The target is a phage head-tail adaptor.

Target sequence: MKLAISRLNHLIDFGVTEQVDTGTIDGTTAQFVSKQRLHCAFYQRSQSQQYSLLGTKLEDTIVVAVRSQYHVDKSMLAQIDGDVDVTYRIVAISRDDSHSLQRYDLITLKDVTKGDE

Starting minibinder: SPELEYYLNEFLKLAAYYLRKGKPSKKEAEEMIRLIIETYQKNKDSLDVDEVIDMMWDIIAKYILQ

Folding the sequences together gives this model.
């Protein structure tokens, strides 16, 4: 797909939740721990694409583009631009199989901050 | 080459964005820009476009992804 390099001006962290000692009497708390950080661009769906998702599980998802040369583990959670208040789950990864000099994979993300699914 | 100049301009736009945001710091963002230009000037006649693009991504990653 065609995507200007200058649009990859956002950062996505892929990682896991770990129990971390607070150093206080509160004990441990769950924290997101980044394992991989990549540049990303938000991919805007067309109106037609967005309409086809209404009423499905994908209605409330967003899409980001990352460089194809990196492997992303689909089991990871994600946070974007250091926003620790929003955590995403990976729903799907669409690989760019083109012969372009710069290739990008599309990653579909669902916000799971306060609820699964 | 016109193709490599296009990519140089894209990397400069990206690094300029980081400079405006002060990321990682203003001084480091200025250094990224200097290195991108230097990489282009040193290698434009001796390396393939893909190789220079990868070097420029490595510069950005060194400062932004670390």
């Amino acid at each position: 797909m065609k995507l200007a390099i200058s649009r990859l001006n956002h950062l996505i962290d892929f990682g896991v939740t770990e129990q971390v000692d607070t150093g206080t009497i509160d004990g441990t708390t769950a924290q997101f721990v980044s394992k991989q950080r990549l540049h990303c661009a938000f991919y805007q769906r067309s109106q037609s694409q967005q309409y086809s998702l209404l009423g499905t599980k994908l209605e409330d998802t967003i899409v980001v583009a990352v460089r194809s040369q990196y492997h992303v583990d689909k089991s990871m959670l994600a946070q974007i631009d250091g926003d620790v208040d929003v955590t995403y789950r990976i729903v799907a990864i669409s690989r760019d199989d083109s012969h372009s000099l710069q290739r990008y994979d599309l990653i579909t993300l669902k916000d799971v901050t306060k609820g699964d699914e | 080459s016109p193709e490599l100049e296009y990519y140089l301009n894209e990397f400069l736009k990206l690094a300029a964005y980081y400079l405006r945001k002060g990321k990682p710091s203003k001084k480091e963002a200025e250094e990224m820009i200097r290195l991108i230009i230097e990489t282009y000037q040193k290698n434009k006649d001796s390396l393939d476009v893909d190789e220079v693009i990868d070097m420029m991504w490595d510069i950005i990653a060194k400062y932004i992804l670390q």

Every structure and binding outcome here is a computer prediction, not a measurement.

What happens with E to W at position 3, where the binder's first helix just grazes target L101? Computed binding goes down, and the starting design remains the current lead. The variant has no reliable pose, and so faint an original contact does not explain the loss.

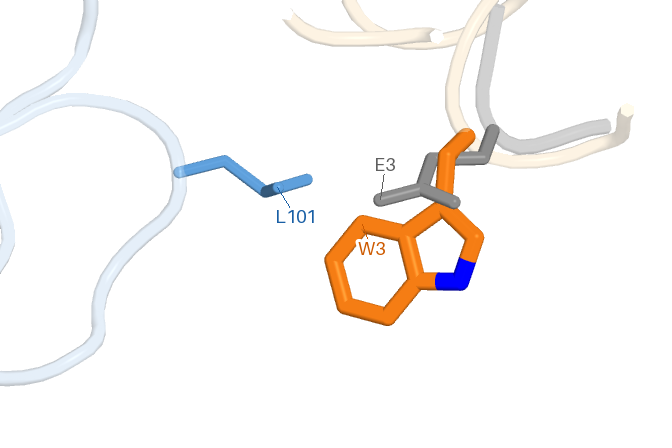
E to W at position 3 near target L101, with the old side chain gray, the new one orange and target residues blue. Here and below, any dashes link polar atoms that lie close in one sampled model; the text goes by what most predictions agree on, which may be fewer bonds.

Binder W57, in the third helix, lies against target I5, L8, H39 and R67 and hydrogen-bonds to Q102. How does W to Q at position 57 fare? It ranks far lower, with no dependable placement on the target. Glutamine can form hydrogen bonds, but probably cannot replace the broad ring's packing.

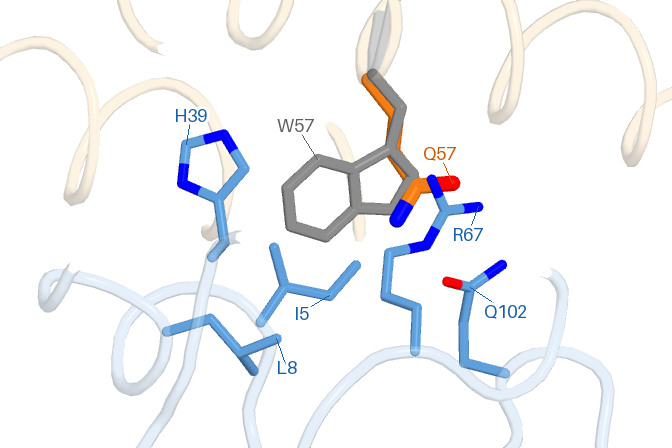
W to Q at position 57, overlaid on the earlier pose, with target I5, L8, H39, R67 and Q102.

What about I to V at position 64, which touches target L11 and H39? Predicted binding is essentially unchanged, so isoleucine stays. Valine reaches the same residues, suggesting that the extra carbon contributes little.

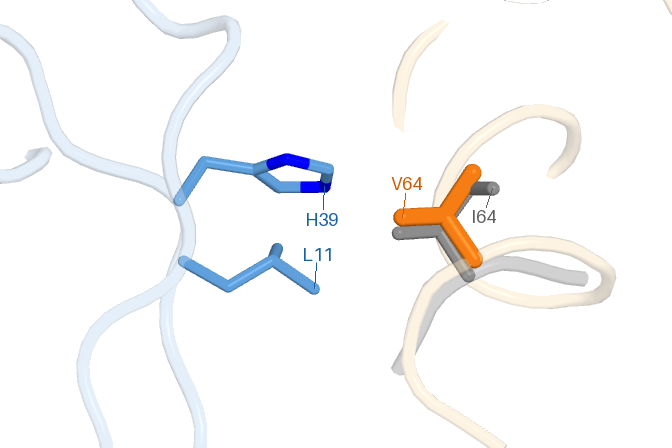
I to V at position 64 beside target L11 and H39.

Binder I60 only brushes target H39. What does I to A at position 60 do? Predicted binding is greatly reduced, and the pose becomes uncertain. That light contact hardly accounts for it; isoleucine may instead support the binder's own helical packing.

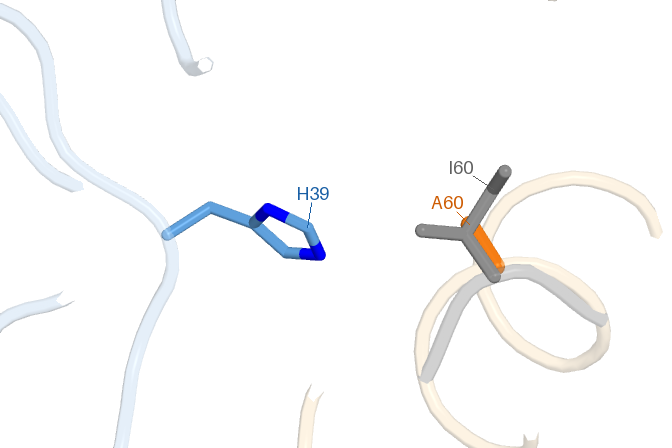
I to A at position 60 near target H39.

How does W to Y at position 57 compare, putting a different aromatic ring where tryptophan meets target I5, L8, H39, R67 and Q102? It is far inferior by the score and yields no trustworthy pose. Taken with glutamine, this suggests that the site favors tryptophan's particular size and shape.

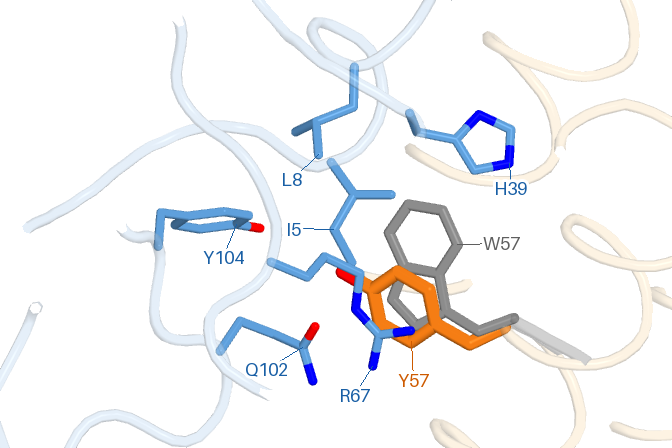
W to Y at position 57, overlaid on the earlier pose, with target I5, L8, H39, R67, Q102 and Y104.

Binder D50 rests against target L101. What follows from reversing its charge, with D to K at position 50? Computed binding goes up, making this the current lead. Lysine only skims L101, so the contacts do not explain the gain, though a more favorable local charge balance might.

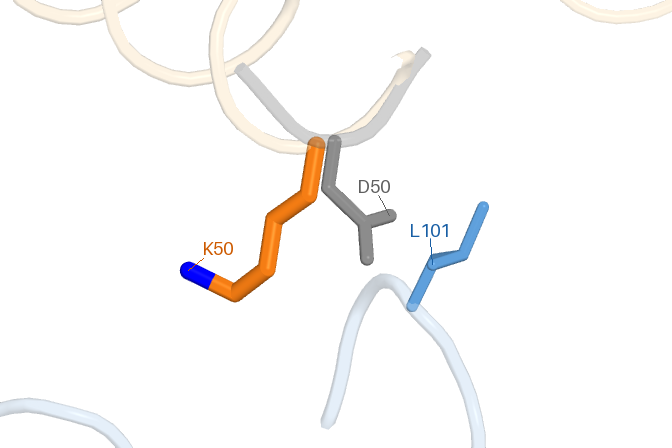
D to K at position 50 beside target L101.

In the first helix, L14 touches target N9. Where does L to M at position 14 rank? Lower than the current lead. Methionine contacts target L8 and H39 instead of N9, so its flexible chain may settle in a less useful place than branched leucine does.

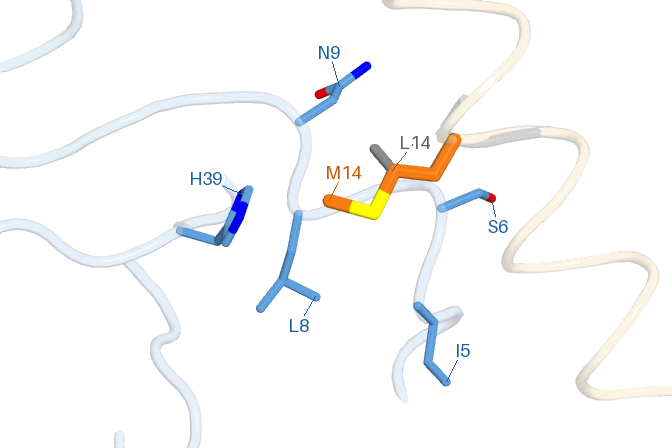
L to M at position 14 among target I5, S6, L8, N9 and H39.

Binder E10 hydrogen-bonds to both the backbone and side chain of target S6. What comes of E to F at position 10? The change is predicted to weaken binding sharply, and no convincing pose emerges. A likely cause is that the phenyl ring cannot supply those bonds.

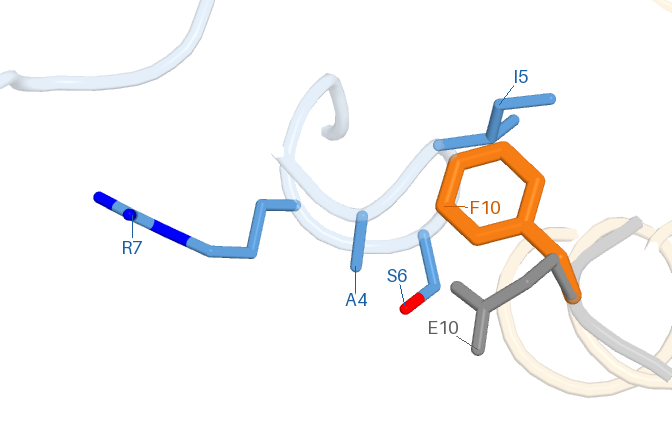
E to F at position 10, overlaid on the earlier pose, with target A4, I5, S6 and R7.

What about L to H at position 14, again replacing the leucine against target N9? Computed binding goes down steeply, leaving the pose unresolved. With methionine also inferior, the site seems to prefer leucine's combination of shape and nonpolar character.

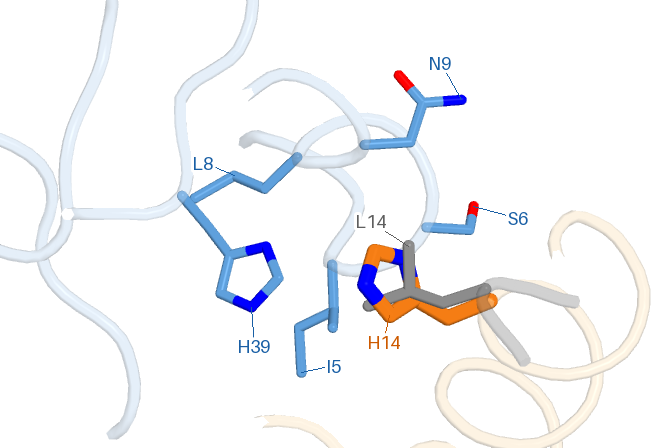
L to H at position 14 among target I5, S6, L8, N9 and H39.

How does E to Y at position 10 fare, exchanging the glutamate bonded to target S6 for a ring with a hydroxyl? This round ranks far lower and gives no reliable placement. Neither aromatic residue appears able to reproduce the carboxylate's hydrogen bonding.

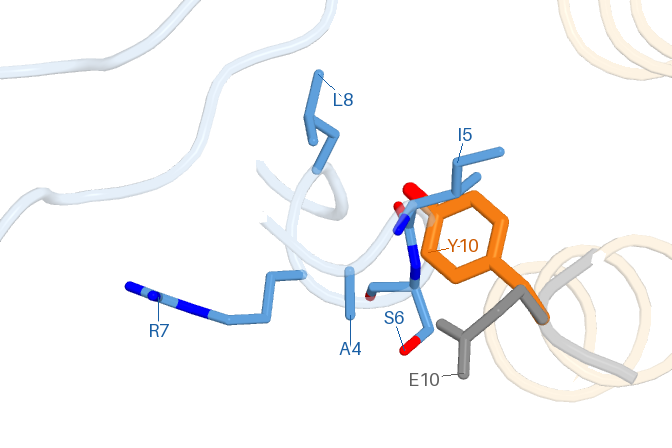
E to Y at position 10, overlaid on the earlier pose, with target A4, I5, S6, R7 and L8.

The current lead's K50 lightly touches target L101. What is the effect of K to W at position 50? Predicted binding is much reduced, with no clear pose, so lysine stays. Both charged residues outrank tryptophan, suggesting that a bulky ring suits this position poorly despite the nearby target leucine.

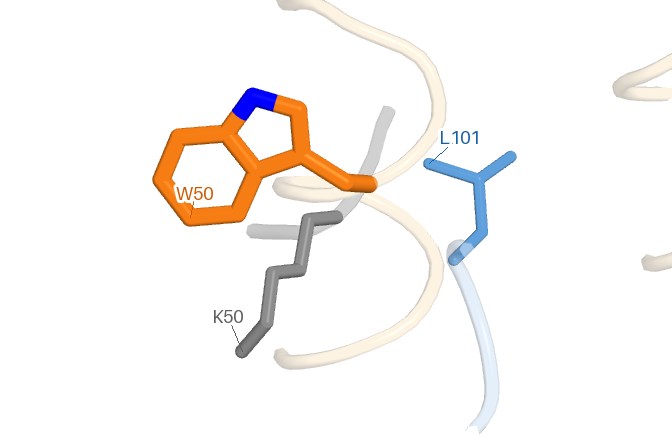
K to W at position 50 near target L101.

Binder Y7 sits against target I5. What happens with Y to Q at position 7? The variant is inferior by the score. Glutamine scarcely reaches I5, and probably covers this nonpolar side chain less well than the ring does.

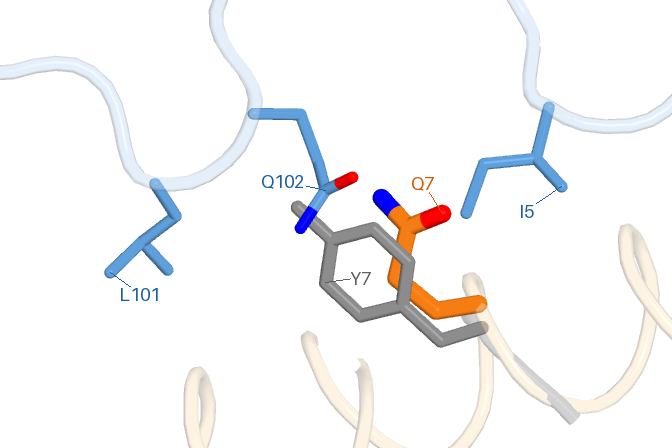
Y to Q at position 7 with target I5, L101 and Q102.

Binder V49 makes glancing contact with target L101. What does V to I at position 49 do? Predicted binding is improved, and I49 joins K50 in the current lead. Contact with L101 remains marginal in this round, so better filling of space by the added carbon is only a possible explanation.

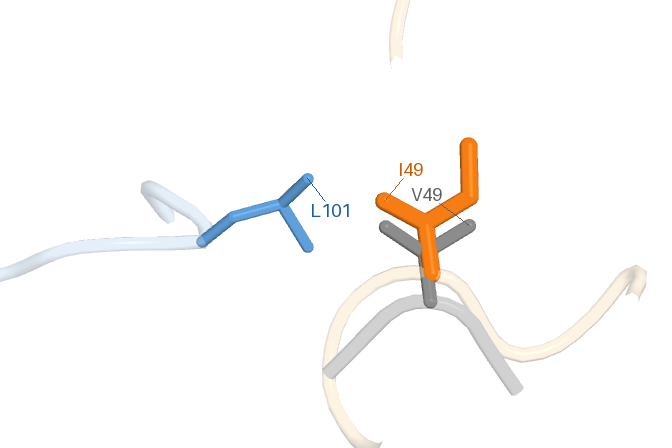
V to I at position 49 beside target L101.

In the binder's second helix, Q41 has no consistent contact with the target. Does Q to E at position 41 matter? Computed binding goes down. Glutamate also lacks a steady target partner, so the contacts leave this result unexplained.

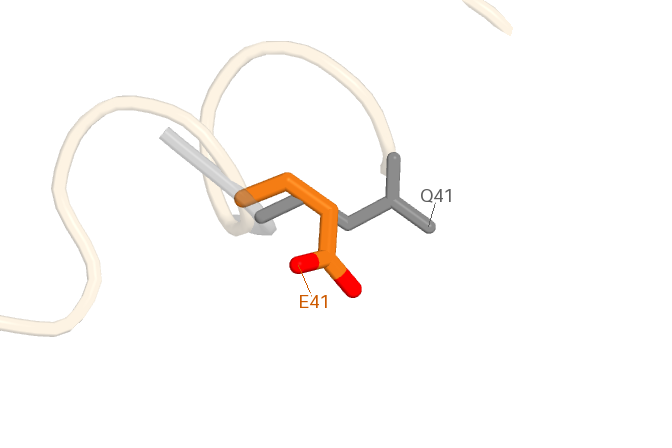
Q to E at position 41, with no target residue close enough to draw.

Near the binder's C terminus, L65 lies against target R37, L38 and H39. How does L to F at position 65 compare? It ranks lower. Phenylalanine keeps those partners and adds target L11, while binder L14 gains target S6, but binder I64 loses target H39. The larger ring may disturb its neighbor's fit.

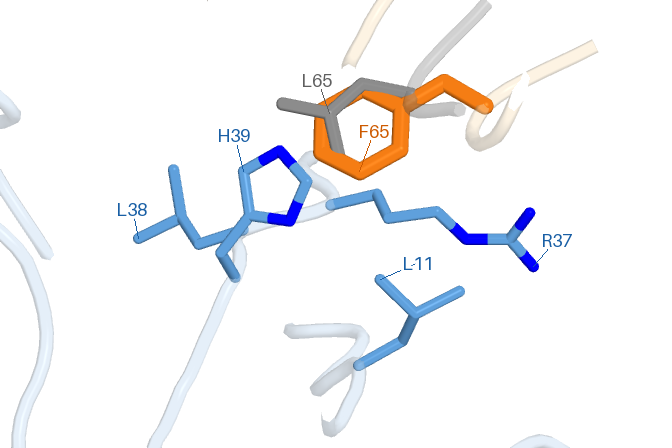
L to F at position 65 with target L11, R37, L38 and H39.

Binder A61 is just within reach of target H39. What follows from A to D at position 61? The change is predicted to strengthen binding and is carried forward. Aspartate hydrogen-bonds to H39, and binder L14 picks up contact with target S6. Giving the histidine a polar partner is the likely benefit.

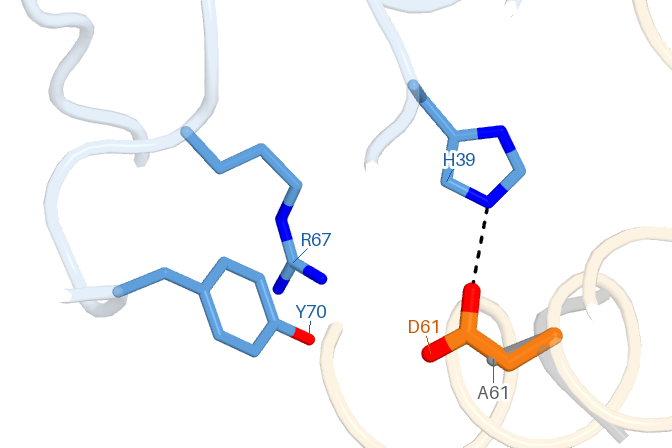
A to D at position 61 with target H39, R67 and Y70.

What about R to K at position 34, a second-helix site with no persistent target contact? Predicted binding is about the same, and arginine stays. Lysine keeps the charge and likewise has no steady target partner, which probably explains the similar ranking.

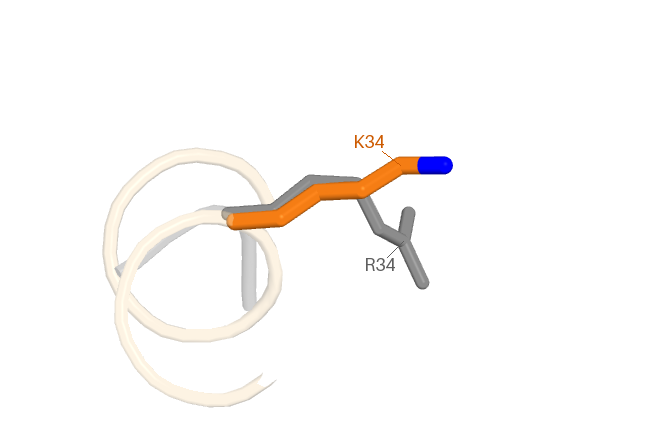
R to K at position 34, with no target residue close enough to draw.

The best design combines D to K at position 50, V to I at position 49 and A to D at position 61. It ranks far higher than the start, and its interface is predicted with confidence.

Final sequence: SPELEYYLNEFLKLAAYYLRKGKPSKKEAEEMIRLIIETYQKNKDSLDIKEVIDMMWDIIDKYILQ

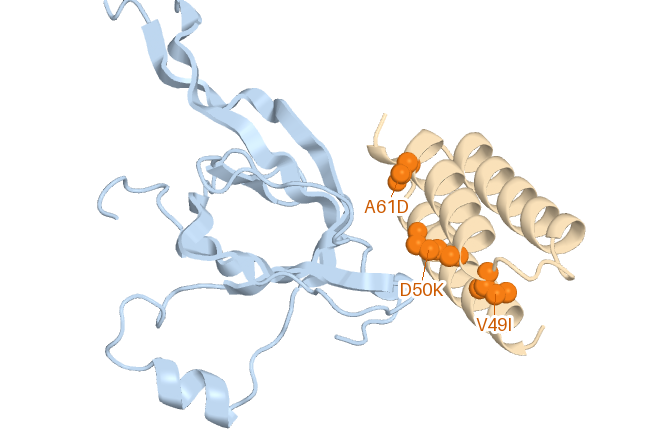
The final complex, with the target pale blue, the binder pale orange and the changed side chains as orange spheres.

For this target, the predictions favor nonpolar packing and well-placed polar groups on the binder's first and third helices. They most clearly favor tryptophan at 57, spanning target I5, L8, H39 and R67 and bonding to Q102, and glutamate at 10, bonding to target S6. They also prefer tyrosine at 7 against target I5, leucine at 14 against target S6 and N9, and aspartate at 61 for target H39. Binder D54 forms a modelled salt bridge with target R67, though no round tests it.

Near target L101, the preferred binder residues are isoleucine at 49 and lysine at 50. Around target H39, they are isoleucine or valine at 64 and leucine at 65. The predictions argue against the aromatic replacements tried at 3, 10, 14, 50 and 65, against smaller side chains at 57 and 60, and against glutamate at 41, even though positions 41 and 60 make little or no contact with the target.